Designing an antibody Fv against a DUF1488 domain-containing protein

Our target was a DUF1488 domain-containing protein from Gammaproteobacteria: MNNEYRGMSVSAIKELVKNTDKNIVAIAKPYCGSFLQGQGYILNIVDGDQVFIVASYRSNMKLYKRADALLNDAHDMGLTSVRFDFEPNEN

The starting heavy (HC) and light (LC) chains, each numbered sequentially, were: VH: QVQLVQSGAEVRKPGASVKVSCKASGDTFTNVIISWVRQAPGQGLEWMGSILPDEGKTAYAQKFQGRVTITADESTSTAYMELSSLRSEDTAIYYCARHDDNDGSDASWGKGTLVTVSS VL: DIQMTQSPSTLSASIGDRVTITCRASEGVSNWLAWYQQKPGKAPKLLIYKATNLQSGAPSRFSGSGSGTDFTLTISSLQPDDFATYYCQQQNKAPVTFGGGTKLEIK

Here is the predicted structure of the unmutated complex.
């Protein structure tokens, strides 16, 4: 994970999705945060061989505590589907 | 870079309380965990508790449960630790520390506040 | 509570040596392990976060490895500034726990 970790903002992904002739694959994976952060999902954006993690403005990884928040961002990015993998992403 | 400025040294009698402050300069308490860690003379590091200011969520070491209260004021970027019912064993340097809540990066520590408890 | 066992507790080494310090958790902590350096009278400084990531500004001679229960801090070539006490810390589950420390002394 951390040797392939690349954060990308919602707006940057929106531009990627808009401007590519490839299908972009979106994969939500469970993420085990540290002792206080708690559990949630991260959203991986797969563009060919590259994997990006949706970032927030102040963090290189956005942790979604609610599925509806994740789906709203995916819709805003112009994605047509999101796959939920229940195998957790390695920290 | 973020600097953490702690309040000055305190001397207290057994049974009293102490409240130590920790002010972050240069940024807000967004997406961070603030922790309080103490170190008695000649001893190792002991975690007391932490706060996630975004959510107001706290966790405390069982040893301090009921005696410690950790709060944060996001508008002033200041965290507080209050320890009550002080004992001589509470004589220590009390550190605040912050780190990124997603990956633990960019940890910074205050310089510490010496609290001396003596009769 | 997750017990963090650090070894050795004291290590004597010479400038230029490769130094290895280990930390073992009593149960898995994933990669939620940090390494700190502390000099007398000073606050700890973060060296390694999430087991393997060098903190910005830390010297490149420091590296971390491991995941789960077994973790290692390595100094590739010991420098005079490196004589200090080193602590591991798990951040996976509350209560957060530190190792007992490793005091690195000049031989």
């Amino acid at each position: 994970m951390n040797n392939e970790y690349r954060g990308m903002s919602v707006s940057a992904i929106k531009e990627l999705v808009k401007n590519t002739d490839k299908n972009i694959v979106a994969i939500a994976k469970p993420y085990c945060g540290s002792f206080l952060q708690g559990q949630g999902y991260i959203l991986n954006i797969v563009d060919g061989d590259q994997v990006f993690i949706v970032a927030s403005y102040r963090s290189n990884m956005k942790l979604y505590k609610r599925a509806d928040a994740l789906l709203n961002d995916a819709h805003d990015m112009g994605l047509t589907s999101v796959r939920f993998d229940f195998e957790p992403n390695e920290n | 870079q973020v600097q953490l400025v702690q309040s000055g040294a305190e001397v207290r009698k057994p049974g009293a309380s102490v409240k130590v402050s920790c002010k972050a300069s240069g940024d807000t308490f967004t997406n961070v965990i603030i922790s309080w860690v103490r170190q008695a003379p000649g001893q190792g590091l002991e975690w007391m508790g932490s706060i996630l200011p975004d959510e107001g969520k706290t966790a405390y070491a069982q040893k301090f449960q009921g005696r410690v209260t950790i709060t944060a004021d996001e508008s002033t970027s200041t965290a507080y630790m209050e320890l009550s019912s002080l004992r001589s064993e509470d004589t220590a340097i009390y550190y605040c520390a912050r780190h990124d809540d997603n990956d633990g990066s960019d940890a910074s520590w205050g310089k510490g506040t010496l609290v001396t408890v003596s009769s | 509570d997750i017990q963090m066992t650090q070894s050795p507790s004291t290590l004597s080494a010479s400038i230029g040596d490769r130094v290895t310090i280990t930390c073992r958790a009593s149960e898995g902590v994933s990669n939620w392990l940090a390494w700190y350096q502390q000099k007398p009278g000073k606050a700890p400084k973060l060296l390694i976060y999430k087991a393997t990531n060098l903190q910005s500004g830390a010297p490149s001679r420091f590296s971390g490895s491991g995941s789960g229960t077994d973790f290692t801090l390595t100094i590739s070539s010991l420098q005079p500034d490196d004589f200090a006490t080193y602590y591991c810390q798990q951040q996976n589950k509350a209560p957060v726990t530190f190792g007992g420390g490793t005091k690195l002394e000049i031989k």

All structures and binding effects here were computed, and only experiments could confirm them.

Round 1. We began with HC Asn102→Leu/LC Asn92→His. The starting antibody had no reliable placement, so neither asparagine had assignable contacts. So here was the deal: the variant was predicted to bind better, and it became the current lead. HC Leu102 lay against target Gln37, Met61 and Leu63, its backbone hydrogen-bonding to target Tyr31, while LC His92 bonded backbone to backbone with target Phe35. Leucine plausibly suited that partly greasy patch, though either mutation could have brought the gain.

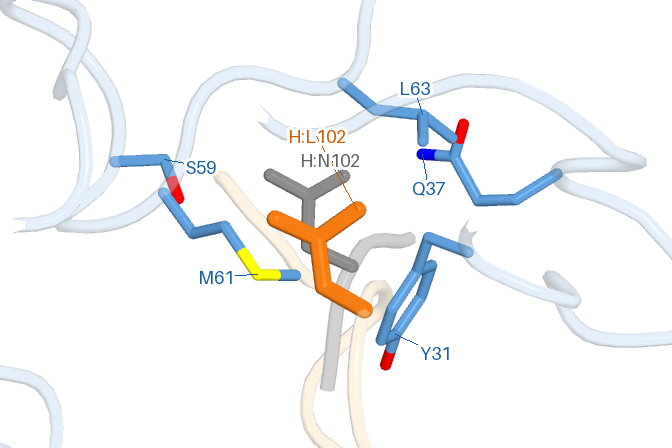
HC Asn102→Leu, old side chain gray and new one orange, with target Tyr31, Gln37, Met61 and Leu63 in blue. The close-ups each come from a single predicted structure, whose polar contacts are dashed; a bond that most other predictions lack is treated as absent in the text.

Round 2. HC Leu52→Gln/Leu102→Gln changed two leucines, the first touching target Leu36 and the second the patch around target Met61. In simulations, this variant bound far less favorably than the current lead. It had no trustworthy pose, perhaps because polar amides were poor substitutes against hydrocarbon surfaces.

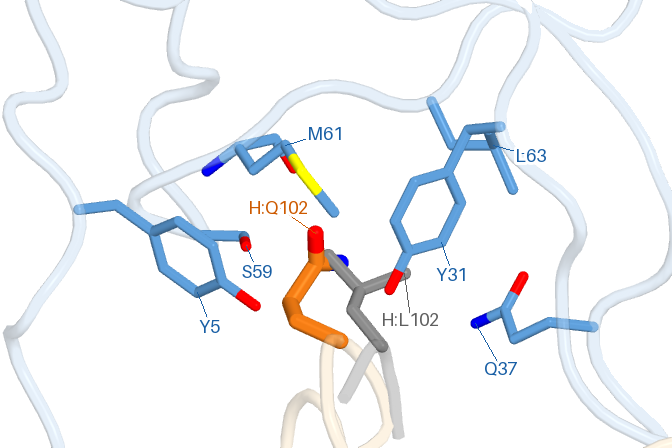
HC Leu102→Gln, overlaid on the earlier pose, with target Tyr31, Gln37, Met61 and Leu63.

Round 3. Next came HC Ser50→Asp/Ala59→Pro in CDR-H2, where the serine rested on target Phe35 and the alanine grazed target Leu36. The model expected binding to fall sharply and could not place the variant reliably. Burying a charge beside a phenyl ring may have been costly, or proline may have distorted the backbone.

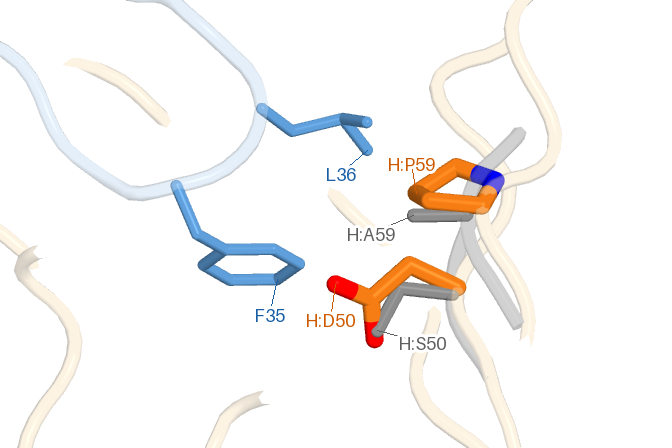
HC Ser50→Asp/Ala59→Pro, overlaid on the earlier pose, with target Phe35 and Leu36.

Round 4. HC Glu55→Arg/Asp101→Tyr replaced a glutamate that brushed target Gln37 and an aspartate hydrogen-bonded to it. This variant was predicted to bind more avidly than the current lead and took its place. HC Tyr101 leaned on target Leu36 and Gln37, whereas HC Arg55 found no lasting partner. Elsewhere, HC Ala59 met target Phe35, and HC Lys57 no longer sat near the like charge of target Lys65. Added packing and reduced repulsion could both have helped.

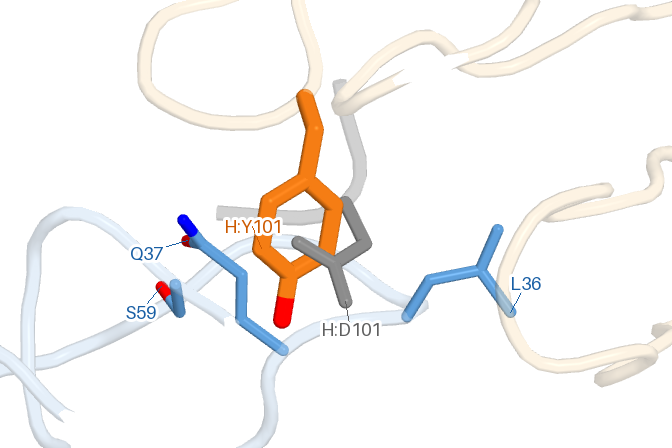
HC Asp101→Tyr with target Leu36, Gln37 and Ser59.

Round 5. HC Asn31→Glu/Leu52→Tyr altered residues in faint contact with target Arg58 and Leu36, respectively. The modeled complex suggested looser binding, so the current lead stayed. In a shifted pose, HC Tyr52 hydrogen-bonded to the backbone of target Phe35 and covered Gly38, and HC Asp100 gained a salt bridge to target Arg58. However, HC Glu31 had no steady contact, and HC Lys57 and Tyr101 let go of target Leu36. The losses may have outweighed the gains.

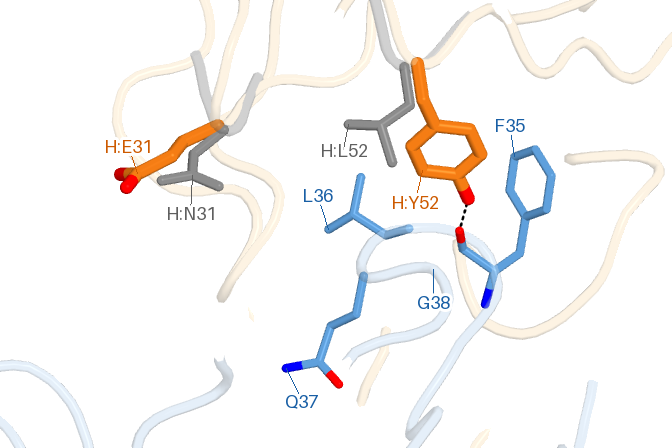
HC Asn31→Glu/Leu52→Tyr, old binder overlaid on the new pose, with target Phe35 through Gly38.

Round 6. HC Leu52→Tyr/Arg55→Asn again replaced the leucine skimming target Leu36, now together with the partnerless arginine. Here the verdict was better predicted binding, and this became the current lead. The pose shifted, with HC Tyr52 bonding to the backbone of target Phe35 and lying against Phe35, Gln37 and Gly38. HC Asn55 just reached target Gln39 and Lys65, while HC Asp54 and Tyr101 also met that lysine. Since round 5 shared the tyrosine, the difference pointed to HC positions 31 and 55.

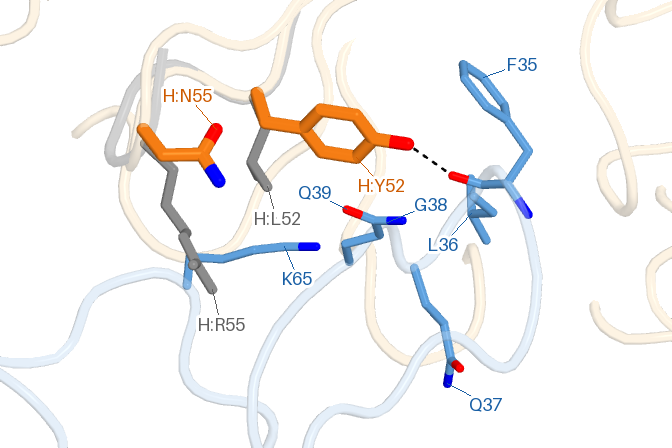
HC Leu52→Tyr/Arg55→Asn, old binder overlaid on the new pose, with target Phe35, Gly38, Gln39 and Lys65.

Round 7. HC Asp103→Glu lengthened a CDR-H3 residue at the fringe of target Leu36 and Arg58. Simulated binding was much less favorable than for the current lead, with no dependable pose. Those faint contacts did not explain so large an effect from one methylene group.

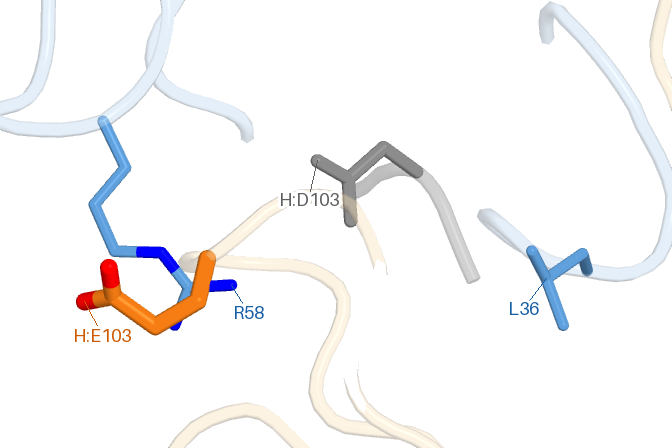
HC Asp103→Glu, overlaid on the earlier pose, with target Leu36 and Arg58.

Round 8. HC Tyr101→Asp restored the original residue, removing a ring that lay against target Gln37 and Lys65. The model expected binding to rise, and we had a new current lead. HC Asp101 formed salt bridges with target Arg58 and Lys65, and HC Asn31 and Leu102 settled against that arginine. Why had losing this aspartate been acceptable in round 4? Probably the later shift in pose brought both positive charges within its reach.

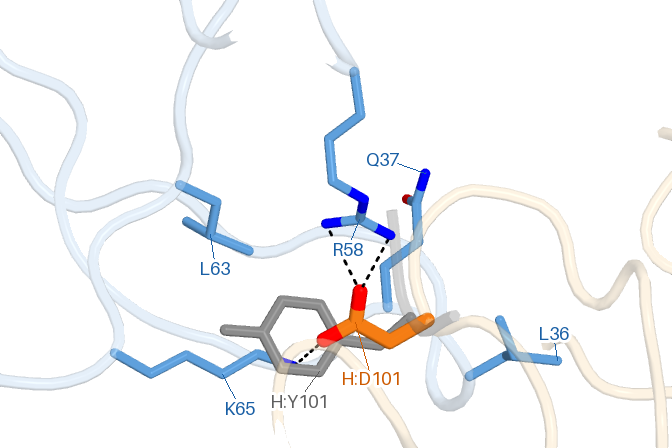
HC Tyr101→Asp with target Gln37, Arg58 and Lys65.

Round 9. HC Asp54→Gln/LC Gln91→Phe involved both chains. The aspartate touched target Lys65 and bonded through its backbone to target Arg66; the glutamine held target Leu36 by packing and a backbone hydrogen bond. The variant was expected to bind far less avidly than the current lead. No reliable pose emerged, possibly because the ring crowded target Leu36 or because a charge was lost beside two basic residues.

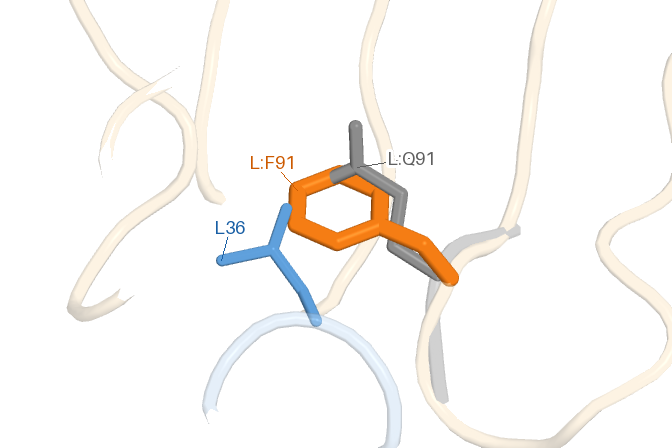
LC Gln91→Phe, overlaid on the earlier pose, with target Leu36.

Round 10. HC Ala59→Trp/Asp101→Gln enlarged a residue against target Phe35 and neutralized the one bridging target Arg58 and Lys65. Modeling suggested greatly loosened binding and left the placement uncertain. Glutamine could not form salt bridges, and tryptophan may have been too bulky, but their effects were not separated.

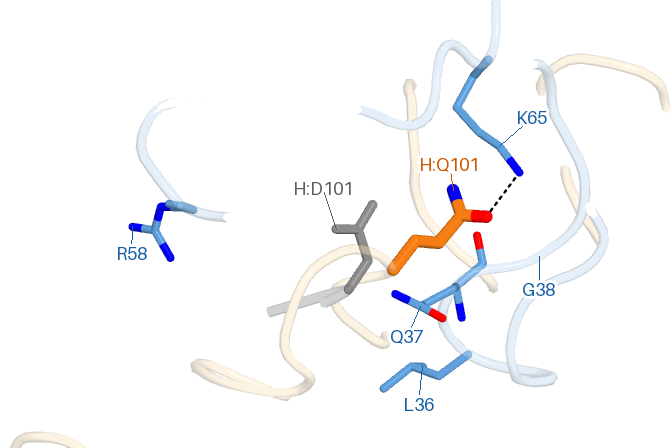
HC Asp101→Gln with target Gln37, Arg58 and Lys65.

Round 11. HC Tyr52→Ser/Leu102→Trp shrank the residue at target Phe35 and Gly38 and enlarged the one against target Arg58. The upshot was much worse predicted binding. HC Ser52 only grazed target Lys65, and HC Asn55 lost a hydrogen bond to that lysine's backbone. HC Trp102 kept a backbone bond to target Gln37 but lay on Gln37, Ser59 and Met61 instead of Arg58. Its new packing apparently could not repay the lost interactions.

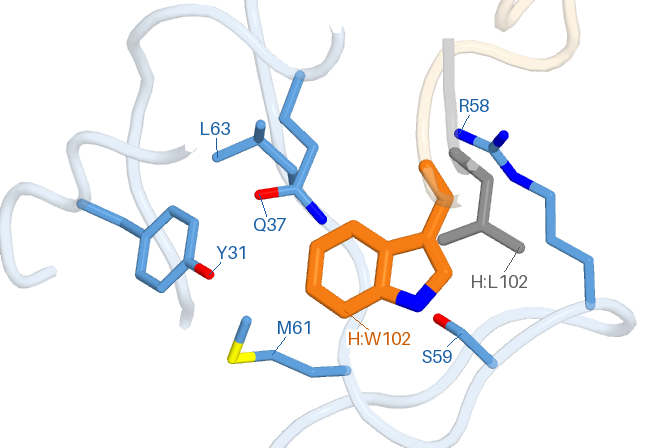
HC Leu102→Trp with target Gln37, Arg58, Ser59 and Met61.

Round 12. HC Tyr52→Trp/Gly104→Ala exchanged the tyrosine bonded to target Phe35 and a glycine just touching target Leu36. In simulations, the variant bound far less favorably than the current lead and lacked a convincing pose. Tryptophan offered no hydroxyl for that bond, and alanine may have restricted a CDR-H3 shape available to glycine.

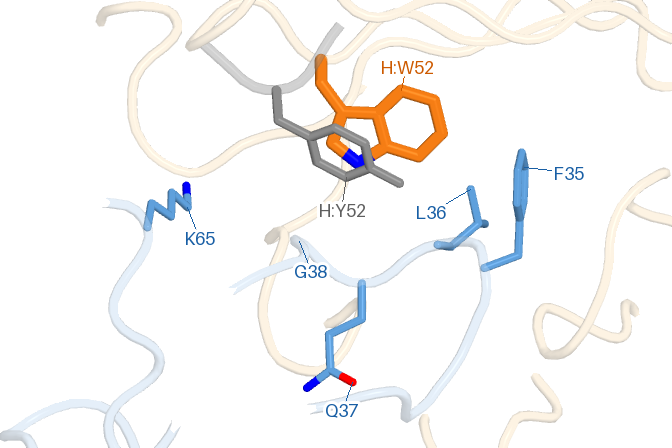
HC Tyr52→Trp with target Phe35, Gly38 and Lys65.

Round 13. LC Trp32→Tyr/Ala94→Gly trimmed a ring lying on target Ser34 and Gln37 and removed a methyl group against target Phe35. The model expected a steep fall in binding and gave no dependable arrangement. Smaller side chains presumably covered this stretch less well, and glycine may also have made CDR-L3 floppier.

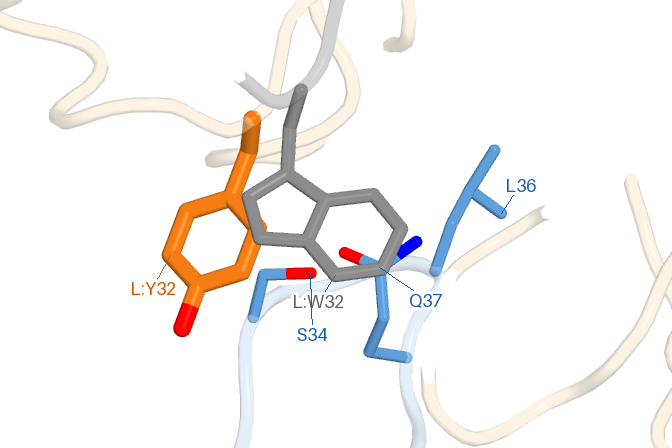
LC Trp32→Tyr with target Ser34, Leu36 and Gln37.

Round 14. HC Asp100→Ser/Asp101→Ala replaced both aspartates salt-bridged to target Arg58, the second also paired with target Lys65. The variant was predicted to bind much less avidly than the current lead. Both new residues only skimmed target Leu36, with HC Ala101 also brushing target Gln37 and Lys65. HC Asn31 lost its packing and HC Asn55 its hydrogen bond, suggesting that the charge pairs also steadied neighboring contacts.

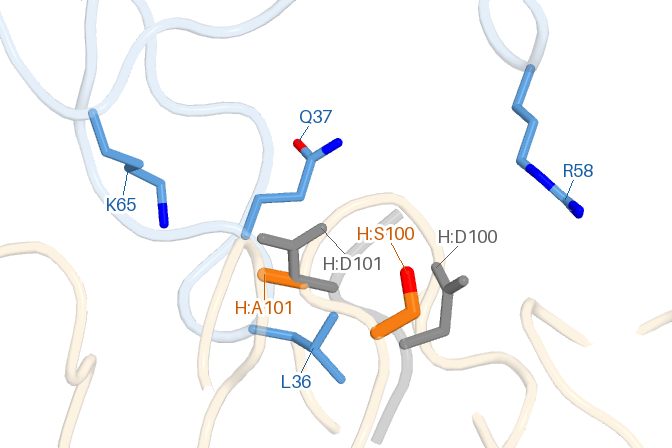
HC Asp100→Ser/Asp101→Ala with target Leu36, Gln37, Arg58 and Lys65.

Round 15. HC Asn31→Ser/Tyr52→Asn shortened two hydrogen-bonding residues, the first reaching target Tyr57 and Arg58, the second the backbone of target Phe35. The modeling pointed to far looser binding than for the current lead. The pose was unresolved, but the shorter side chains may have fallen short of their partners despite remaining polar.

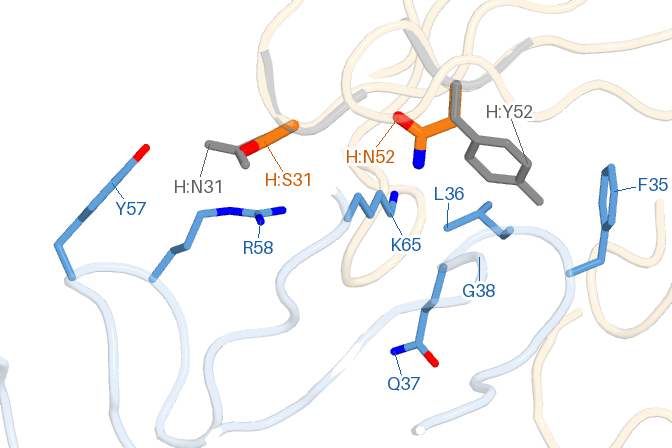
HC Asn31→Ser/Tyr52→Asn, overlaid on the earlier pose, with target Phe35, Gly38, Tyr57 and Arg58.

Round 16. HC Ala59→Gly/Gly104→Arg took a methyl group away from target Phe35 and put a long side chain where glycine had grazed target Leu36. The story here was far worse predicted binding, without a credible pose. Arginine's bulk and charge probably fitted poorly beside leucine, although the missing methyl could also have mattered.

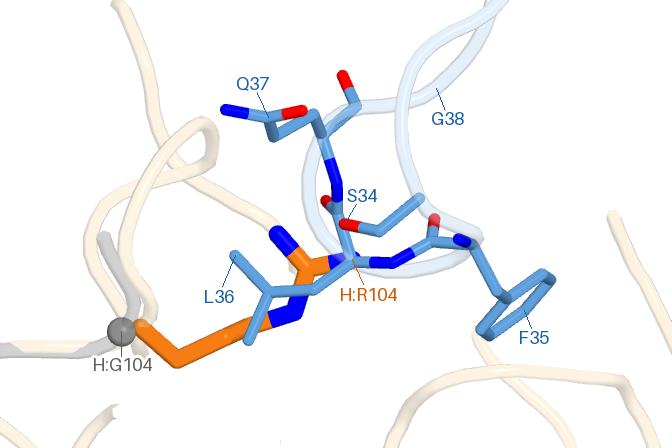
HC Gly104→Arg, overlaid on the earlier pose, with target Ser34 through Gly38.

Round 17. LC Val96→Leu added one carbon to a side chain nestled against target Phe35. In simulations, binding was far less favorable than for the current lead. The leucine still touched the same ring, so the contacts offered no explanation; a tight requirement for shape was one possibility.

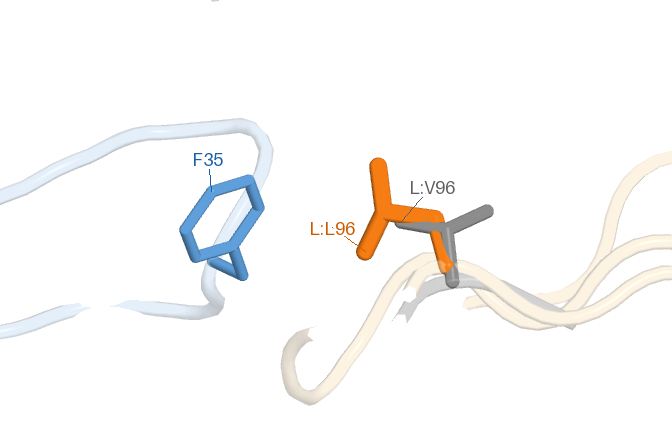
LC Val96→Leu with target Phe35.

Round 18. HC Tyr52→Leu/Asn55→Lys replaced residues hydrogen-bonded to the backbones of target Phe35 and Lys65, respectively. The model expected binding to drop greatly. The pose moved, with HC Leu52 and Lys57 returning to target Leu36 and HC Lys55 finding no stable partner. Salt bridges from HC Asp100 to target Arg58 and from HC Asp101 to target Lys65 disappeared, so the replaced pair may have held the orientation those bridges needed.

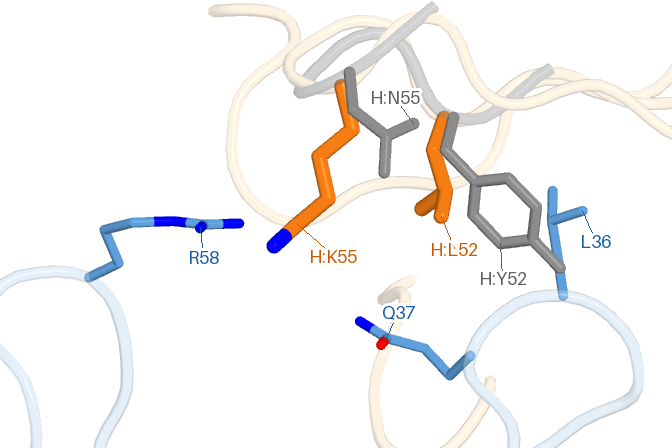
HC Tyr52→Leu/Asn55→Lys, old binder overlaid on the new pose, with target Leu36, Gln37 and Arg58.

The best design was therefore the one from round 8, carrying HC Leu52→Tyr/Glu55→Asn/Asn102→Leu and LC Asn92→His. It was predicted to bind far better than the start, with moderate confidence in its interface. Its sequence was: VH: QVQLVQSGAEVRKPGASVKVSCKASGDTFTNVIISWVRQAPGQGLEWMGSIYPDNGKTAYAQKFQGRVTITADESTSTAYMELSSLRSEDTAIYYCARHDDLDGSDASWGKGTLVTVSS VL: DIQMTQSPSTLSASIGDRVTITCRASEGVSNWLAWYQQKPGKAPKLLIYKATNLQSGAPSRFSGSGSGTDFTLTISSLQPDDFATYYCQQQHKAPVTFGGGTKLEIK

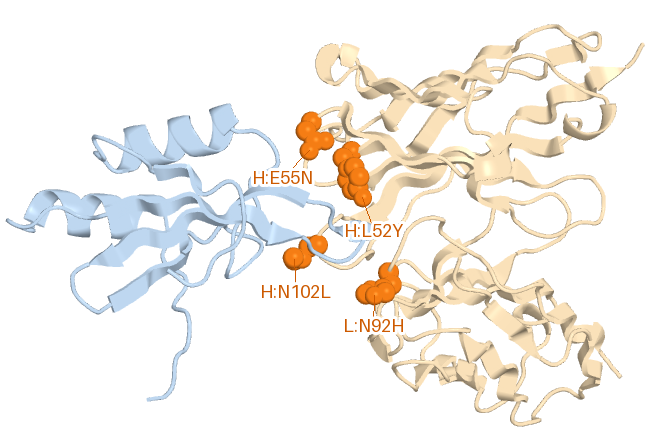
The whole final complex, target pale blue and binder pale orange, with side chains that differ from the start as orange spheres.

So what did this target want? First, the predictions favored a close fit around target Phe35 and Leu36. HC Ile33, Trp47, Ser50 and Ala59, with LC Ala94 and Val96, surrounded the phenylalanine with small or nonpolar side chains. LC Gln91 and His92 supplied backbone hydrogen bonds, and the broad ring of LC Trp32 covered target Ser34 and Gln37. In the final pose, tyrosine appeared to suit HC position 52 by combining a ring with a hydroxyl, although it was never changed alone.

Second, they favored negative charge facing target Arg58 and Lys65, supplied by HC Asp100 and Asp101, with the clearest evidence for the latter. Around these sat neutral hydrogen-bonding residues, HC Asn31 and Asn55, along with HC Asp54 against the lysine and HC Leu102 against the arginine.

The predictions argued against neutralizing those acids, adding bulk or charge beside target Phe35 and Leu36, or trimming the side chains around them, though most of that evidence came from paired mutations. Even one extra carbon, at LC Val96 or HC Asp103, was enough to weaken predicted binding greatly.